Researcher: A glutamate on a helix sits at the centre of this site, with hydrophobic side chains around it. The target is an extradiol ring-cleavage dioxygenase LigAB LigA subunit domain-containing protein from Pseudomonadota, and the binder is a nanobody.

The target sequence is: MAVGAKRYQELVYLCDSAMREHYIARARAAEDPTDASISELSAAEIALIDCQDYDLFQKRLMQWGLSENELSVLRLQAIESGGGSLEEVVRFHEIRD

The starting nanobody is: QVQLVESGGGLVQAGGSLRLSCAASGFTSRIYVMAWYRQAPGKEREWVAAIFTISGDIKYADSVKGRFTISRDNAKNTVYLQMNSLKPEDTAVYYCYVNTGREYWGQGTQVTVSA

The two are predicted to dock like this:
């Protein structure tokens, strides 16, 4: 079923986005620590909650039997697609065969 | 239920030191940011120092770098502000701040630095 894979890839995208924004906010606060830059860093820190959701869902998928190789393929597809529509790909069948 | 209790404020001569404490109790959610702000009479509240708990970052306003140190007790949700080499310009009410996704503010503790 594709529903679990789609949700996982959505969480990969959200966490990756949160980490990028956090990196930017941290660099700005390091260069110029003002009330504004610290407020931005605080919001970016909280957005990293999406990475907690990603980690928990990944652990659930591993408990359901997905391998690290399968998860790695899903992560790469999510990042390369940039959030575009993801179809279940015939290439997974090549690995199984 | 949720409480932030500051202590350690007072009157001190310039060049002296104070240590502020903020005991955080009643929190059931993870704390993401612990910080100190201050407000001098007739001025806007301004940020002083912060700990960001996911990243581990510690940040200071330029006006206090090298003189103030923020720290936390890992076990007790208590944040400290060690203030050294105090100046009259540091005179303000100091507020404890916590963010769990929701902002919480303490009642403040007065710090007065005499010349």
């Amino acid at each position: 079923m594709a529903v679990g894979a789609k949700r996982y890839q959505e969480l990969v995208y959200l966490c990756d986005s949160a980490m990028r924004e956090h990196y930017i906010a941290r660099a700005r606060a390091a260069e110029d620590p003002t009330d504004a830059s610290i407020s931005e860093l605080s919001a970016a820190e909280i957005a990293l909650i999406d990475c907690q959701d990603y980690d928990l869902f990944q652990k659930r998928l591993m408990q359901w039997g997905l391998s690290e190789n399968e998860l790695s393929v899903l992560r790469l597809q999510a990042i390369e697609s940039g959030g575009g529509s993801l179809e279940e790909v015939v290439r997974f069948h090549e690995i199984r065969d | 239920q949720v409480q932030l209790v500051e202590s350690g404020g007072g009157l001190v001569q310039a060049g002296g030191s104070l240590r502020l404490s903020c005991a955080a109790s009643g929190f059931t959610s993870r704390i993401y940011v612990m910080a100190w702000y201050r407000q001098a009479p007739g001025k806007e509240r301004e940020w002083v120092a912060a700990i960001f708990t996911i990243s581990g970052d510690i940040k200071y306003a330029d006006s206090v770098k090298g003189r103030f140190t923020i720290s936390r007790d890992n076990a007790k949700n208590t944040v400290y502000l060690q203030m050294n080499s105090l100046k009259p310009e540091d005179t303000a009410v100091y507020y404890c701040y916590v963010n769990t996704g929701r902002e919480y503010w303490g009642q403040g503790t007065q710090v007065t630095v005499s010349a």

How do they meet?

Modeller: Every structure and outcome here is computed, not measured. Numbering runs sequentially along each chain, with no antibody scheme. That glutamate is the target's E45, which hydrogen bonds to the backbone of the binder's CDR2 at T53, I54 and S55, and to the S55 side chain. Binder F52 lies against target I38, L41, S42 and E45, while binder D57 forms a salt bridge with target R26. From CDR1, Y32 rests on target I46 and I49, and framework W47 meets target P33, D35 and I38.

Researcher: The first round is N99S, in the binder's CDR3. What happens?

Modeller: Predicted affinity falls sharply. N99 only grazes target I46, yet with serine the nanobody cannot be placed reliably. So light a contact does not explain so large a loss. The starting design remains the running best.

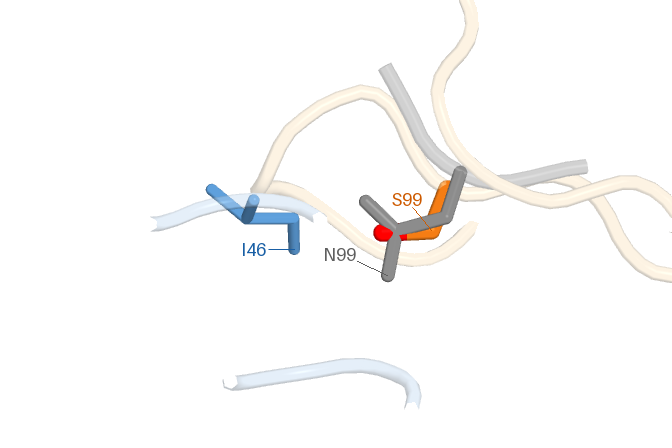
N99S beside target I46, with the old side chain gray, the new one orange and target residues blue. Dashes in these pictures mark polar contacts in a single prediction; the text follows the consensus of the predictions, so the two can differ.

Researcher: What about R102T, in the same loop?

Modeller: Computed binding is essentially unchanged. Neither arginine nor threonine keeps in contact with the target, which probably explains why removing the charge matters little. R102 stays.

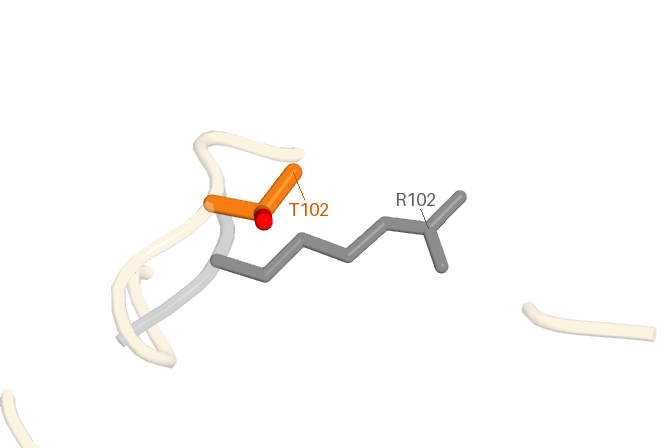
R102T, with no target residue near enough to be drawn.

Researcher: And Y32F, in CDR1?

Modeller: The modelled interaction gets stronger. Both rings rest on target I46 and I49, so the contacts alone do not explain the gain, though shedding the hydroxyl may suit that hydrophobic patch in this design. F32 joins the running best.

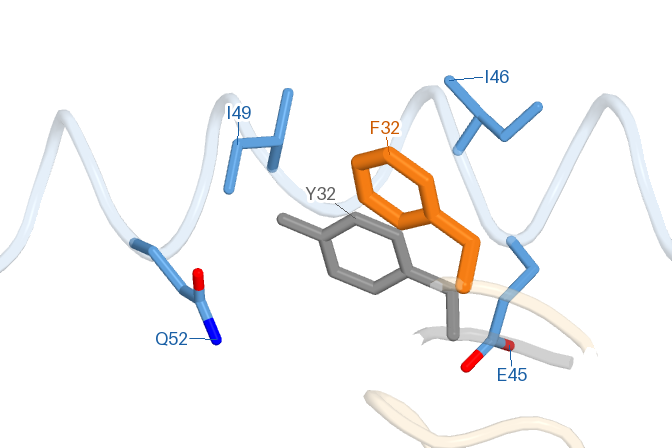
Y32F among target E45, I46, I49 and Q52.

Researcher: How does F32W/F52M/I54V/D57R fare, across CDR1 and CDR2?

Modeller: Computed binding goes down steeply, and no dependable pose emerges. In the running best, F32, F52 and I54 cover the target helix from I38 to I49, and D57 pairs with target R26. Arginine could turn that attraction into repulsion, but no single replacement can take the blame. None is kept.

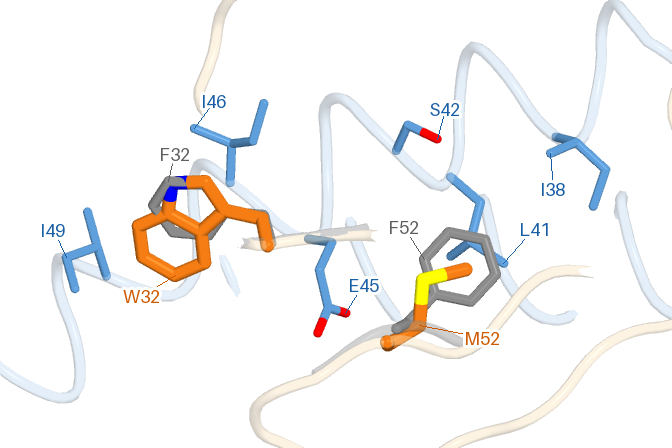
F52M and F32W laid onto the earlier design's pose, near target I38, L41, S42, E45, I46 and I49.

Researcher: What comes of R30E/F52L/I54L/D57G, in those same loops?

Modeller: The modelled interaction gets much weaker, leaving the binder's placement uncertain. Beforehand, binder R30 hydrogen bonds to target Q52. This round reverses its charge, removes the ring at 52, reshapes the side chain against target L48 and deletes the acid facing target R26. Any of these could contribute, and all are discarded.

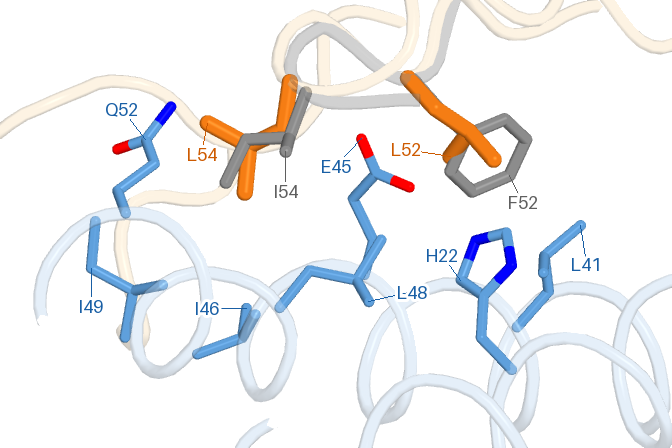
F52L and I54L laid onto the earlier design's pose, with target residues including L41, E45, L48 and I49.

Researcher: What does S55D do on its own, in CDR2?

Modeller: Predicted affinity falls a long way. Serine hydrogen bonds to target E45 through both backbone and hydroxyl, whereas the aspartate variant has no trustworthy pose. Putting a negative charge in place of a hydrogen bond donor beside a glutamate is the likely problem. S55 stays.

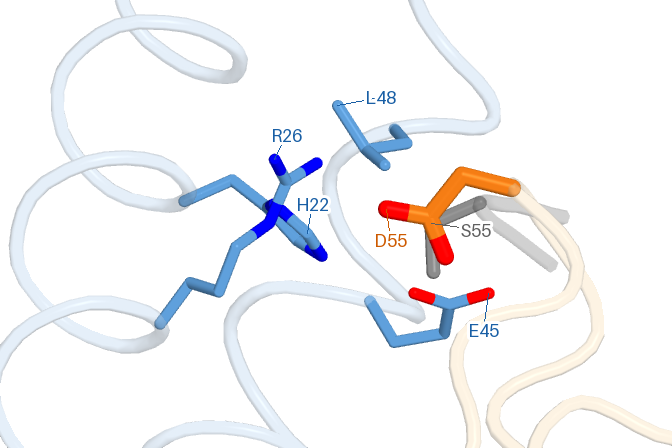
S55D laid onto the earlier design's pose, near target H22, R26, E45 and L48.

Researcher: Back in CDR1, what about F32I?

Modeller: Computed binding goes up. Isoleucine keeps the ring's contacts with target I46 and I49 and also touches E45. A branched aliphatic side chain seems to fit this part of the helix well, so a ring is not required here. I32 is carried forward.

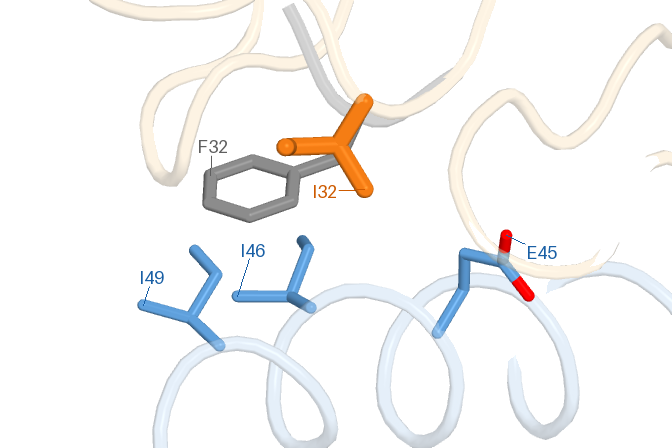
F32I against target E45, I46 and I49.

Researcher: The next round combines I32Y/A50V/F52Y/T53R, in CDR1 and CDR2. What is the result?

Modeller: Predicted affinity rises. V50 reaches target I38, where alanine has no lasting contact. Y52 still lies against target L41, S42 and E45, and adds hydrogen bonds to the backbone of I38 and S42 and to the S42 side chain. R53 preserves the backbone bond to target E45, while Y32 touches target I46 and I49 but gives up E45.

Elsewhere, binder V33 gains contact with target E45, binder I54 extends to target I49 and Q52, and binder R30 loses its bond to Q52. The added packing and hydrogen bonds plausibly help, but the credit cannot be divided. All four replacements enter the running best.

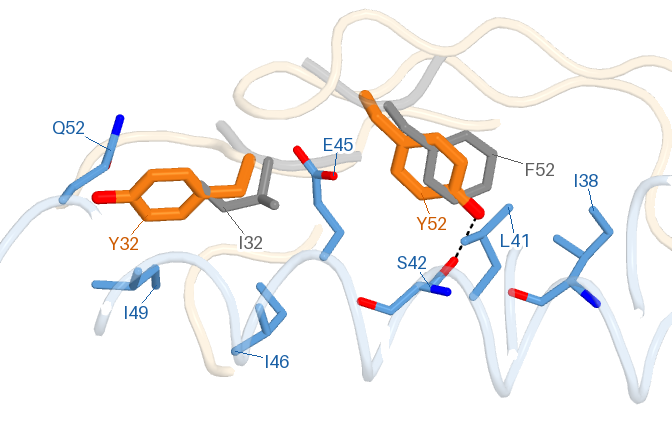
F52Y and I32Y along target I38, L41, S42, E45, I46, I49 and Q52.

Researcher: On that design, how does D57Y do in CDR2?

Modeller: The modelled interaction becomes far weaker. Tyrosine leans on target R26 and L41, but the salt bridge to R26 is gone. Binder V50 also parts from target I38, and binder K59 from target L41. The new packing apparently cannot make up for the charge pair, so D57 stays.

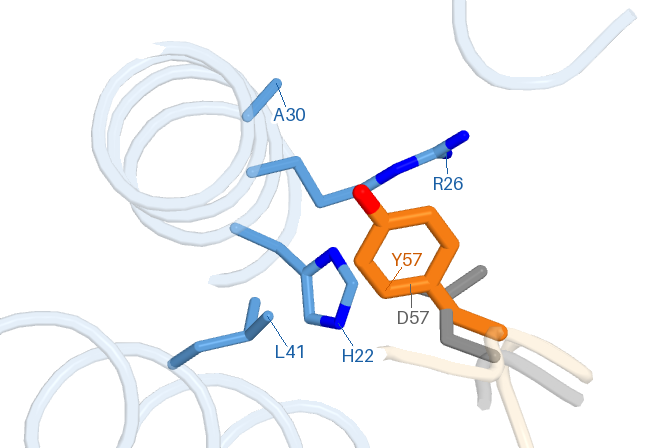
D57Y near target H22, R26, A30 and L41.

Researcher: Y32F comes up again. What does it do in this background?

Modeller: Computed binding goes down sharply. Phenylalanine touches target I46 and I49 just as tyrosine does, though binder Y52 loses its hydrogen bond to the backbone of target S42. The contacts at 32 do not explain the reversal from the earlier round, which suggests that its effect depends on the neighbouring CDR2 residues. Y32 is retained.

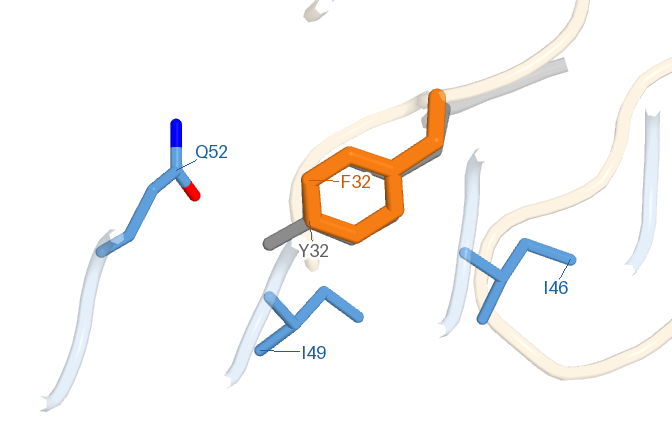
Y32F beside target I46, I49 and Q52.

Researcher: And D57K?

Modeller: Predicted affinity falls steeply. Lysine touches target R26, placing like charges together where aspartate makes a salt bridge, so repulsion probably contributes. Binder V50 again loses target I38, and binder K59 loses target L41. The running best keeps its aspartate.

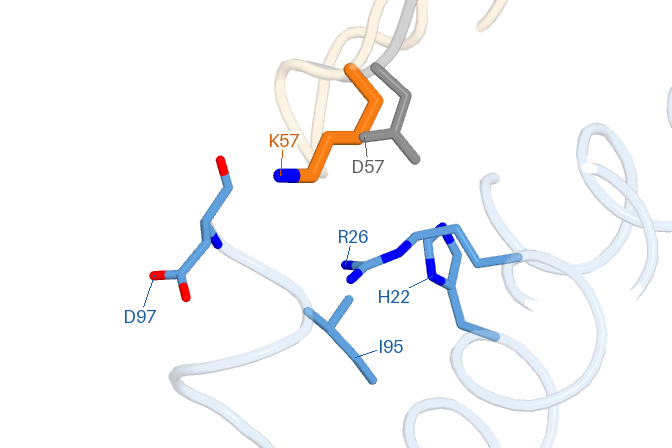
D57K with target H22, R26, I95 and D97.

Researcher: What follows from I54A, in CDR2?

Modeller: The modelled interaction gets a great deal weaker. Alanine keeps the backbone bond to target E45 but loses isoleucine's packing against E45, L48, I49 and Q52, the likeliest cause. Binder Y32 gains a hydrogen bond to target Q52, while binder Y52 loses its bond to the target's S42 backbone and binder K59 leaves target L41. I54 stays.

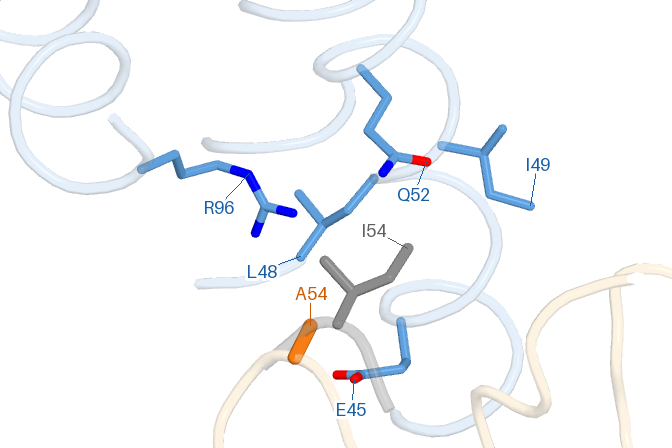
I54A among target E45, L48, I49, Q52 and R96.

Researcher: Next door, what about S55I?

Modeller: Computed binding goes down. Isoleucine holds the backbone bond to target E45 and reaches target H22, but it has no hydroxyl to offer E45, and binder K59 slips off target L41. The loss is milder than with aspartate, perhaps because no repelling charge is added. Serine is kept.

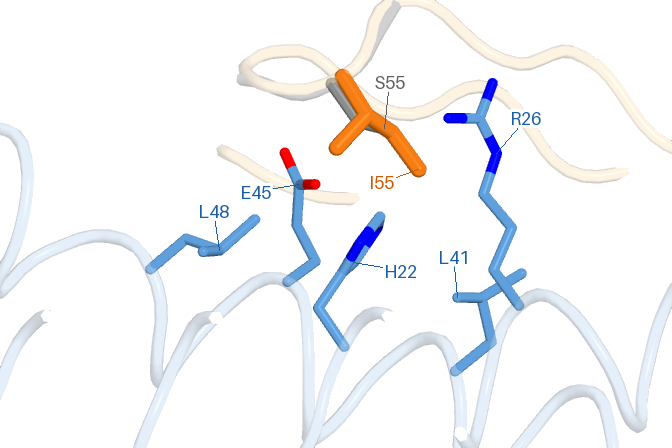
S55I near target H22, R26, L41, E45 and L48.

Researcher: How does N99W fare, in CDR3?

Modeller: Predicted affinity falls heavily. In the running best, N99 rests against target I46, but the tryptophan variant cannot be positioned with confidence. Since both a smaller and a larger residue lose, asparagine's size or polar amide may matter, though the contacts do not show how. N99 remains.

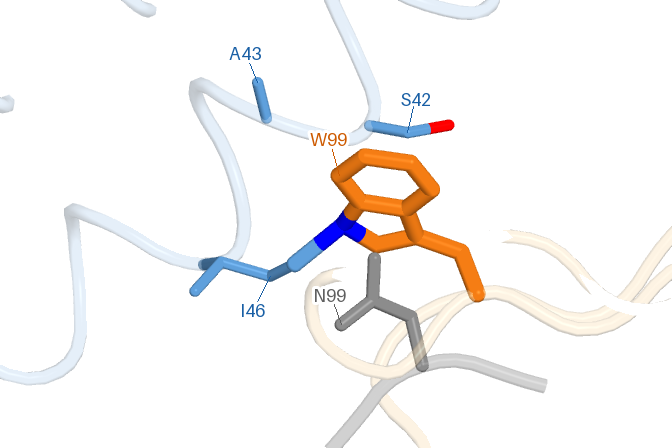
N99W beside target S42, A43 and I46.

Researcher: And K59I, at the end of CDR2?

Modeller: The modelled interaction weakens greatly. Lysine lies across target I38 and L41, whereas isoleucine reaches only I38. Binder W47 also loses its backbone bond with target D35, V50 its contact with target I38, and Y52 its bond to the target's S42 backbone. Lysine's long, flexible chain may help seat this whole edge, and it stays.

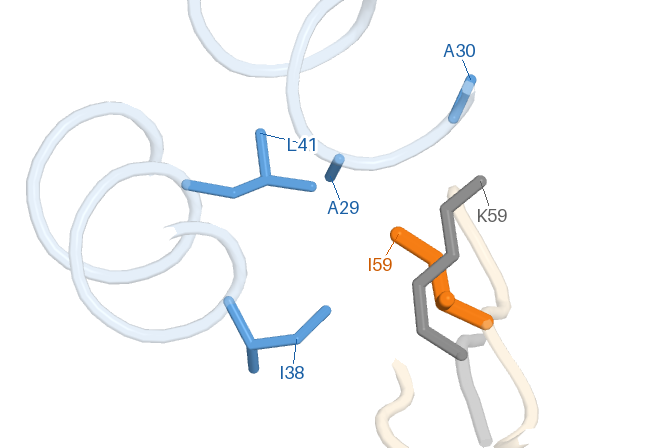
K59I with target A29, A30, I38 and L41.

Researcher: What does Y32W give?

Modeller: Predicted affinity falls. The larger ring keeps target I46 and I49 and adds Q52, but binder V33 loses contact with target S42. The extra bulk may nudge its neighbour away from the helix. Y32 holds its place.

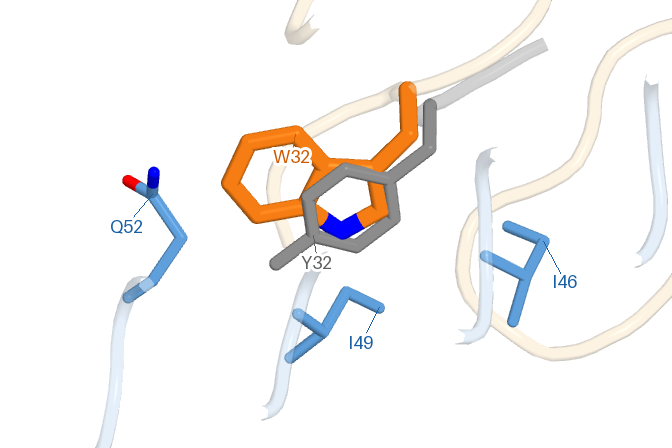
Y32W against target I46, I49 and Q52.

Researcher: What about V50P/Y52F/D57N/N99Y, spanning CDR2 and CDR3?

Modeller: Computed binding goes far down, with no reliable arrangement of the complex. The round removes the binder's Y52 hydroxyl and the charge facing target R26, and alters the residues touching target I38 and I46. Proline could also distort the strand. These effects cannot be separated, and nothing is carried forward.

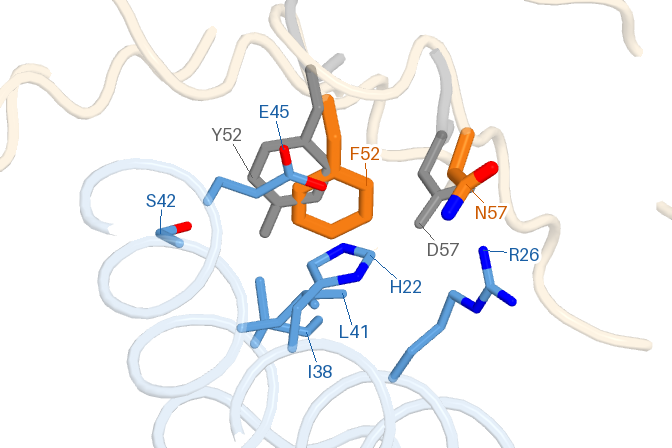
Y52F and D57N near target H22, R26, I38, L41, S42 and E45.

Researcher: How does D57E compare?

Modeller: Predicted affinity holds about level. Glutamate preserves the salt bridge with target R26 and also lies against it. Alongside the tyrosine and lysine results, this suggests that negative charge matters more than exact length. With no clear gain, D57 stays.

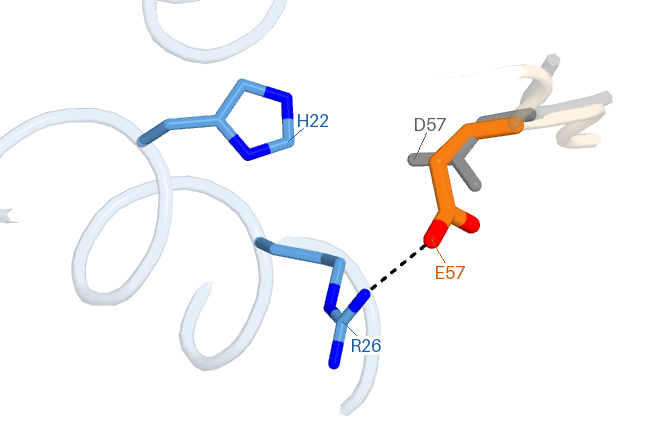
D57E beside target H22 and R26.

Researcher: And Y52T/R53H/I54L/N99T, in CDR2 and CDR3?

Modeller: The modelled interaction gets much weaker, and the pose is unresolved. The original residues hydrogen bond to target I38, S42 and E45 and cover much of that helix. Threonine at 52 is probably too short to stand in for tyrosine, but the other replacements could matter as much. The running best is unchanged.

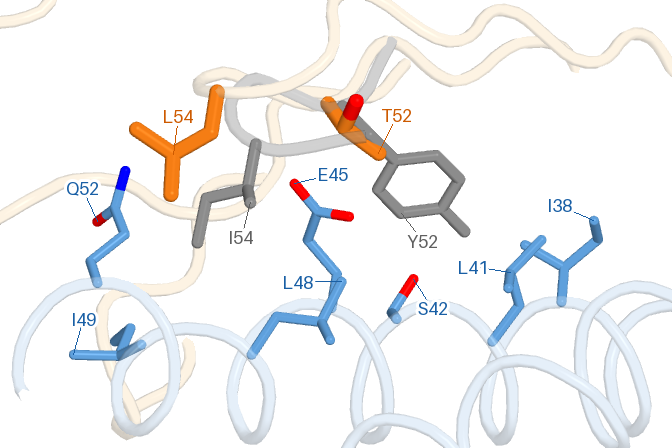
Y52T and I54L laid onto the earlier design's pose, along target I38, L41, S42, E45, L48, I49 and Q52.

Researcher: Which design comes out best overall?

Modeller: The one from the eighth round: QVQLVESGGGLVQAGGSLRLSCAASGFTSRIYVMAWYRQAPGKEREWVAVIYRISGDIKYADSVKGRFTISRDNAKNTVYLQMNSLKPEDTAVYYCYVNTGREYWGQGTQVTVSA

It differs from the start by A50V/F52Y/T53R, since position 32 returns to tyrosine. Its predicted affinity is far higher than the starting design's, although the interface is modelled with only moderate confidence.

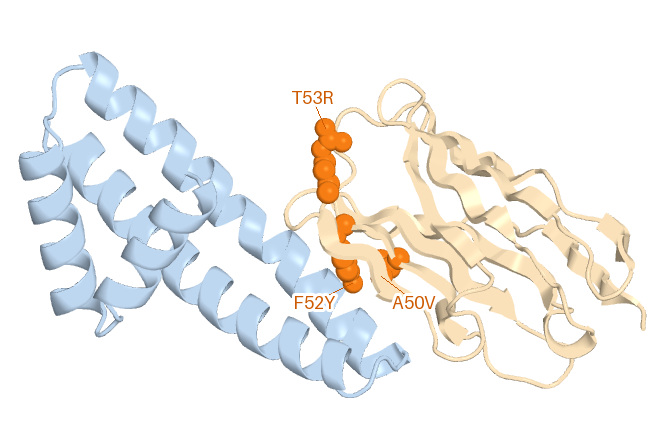
The whole final complex, with the target pale blue, the binder pale orange and side chains that differ from the start as orange spheres.

Researcher: So what does this target want from a binder?

Modeller: The predictions favor a CDR2 that cups target E45 with the backbone of residues 53 to 55 and a small hydroxyl side chain at 55. They favor a substantial hydrophobic residue, isoleucine, at 54 against target L48 and I49, and an acid of either length at 57 facing target R26. Valine at 50 against target I38 and tyrosine at 52 bonding to target S42 are favored as part of a set that includes R53.

Around that core, the preferred binder keeps W47 and the long K59 near target I38, with N99 beside target I46. Position 32 needs to cover target I46 and I49, but its best side chain depends on context, with tyrosine ahead of phenylalanine and tryptophan in the final design. The predictions argue against an acid at 55, losing the negative charge at 57, trimming 54 to alanine, isoleucine at 55 or 59, and serine or tryptophan at 99.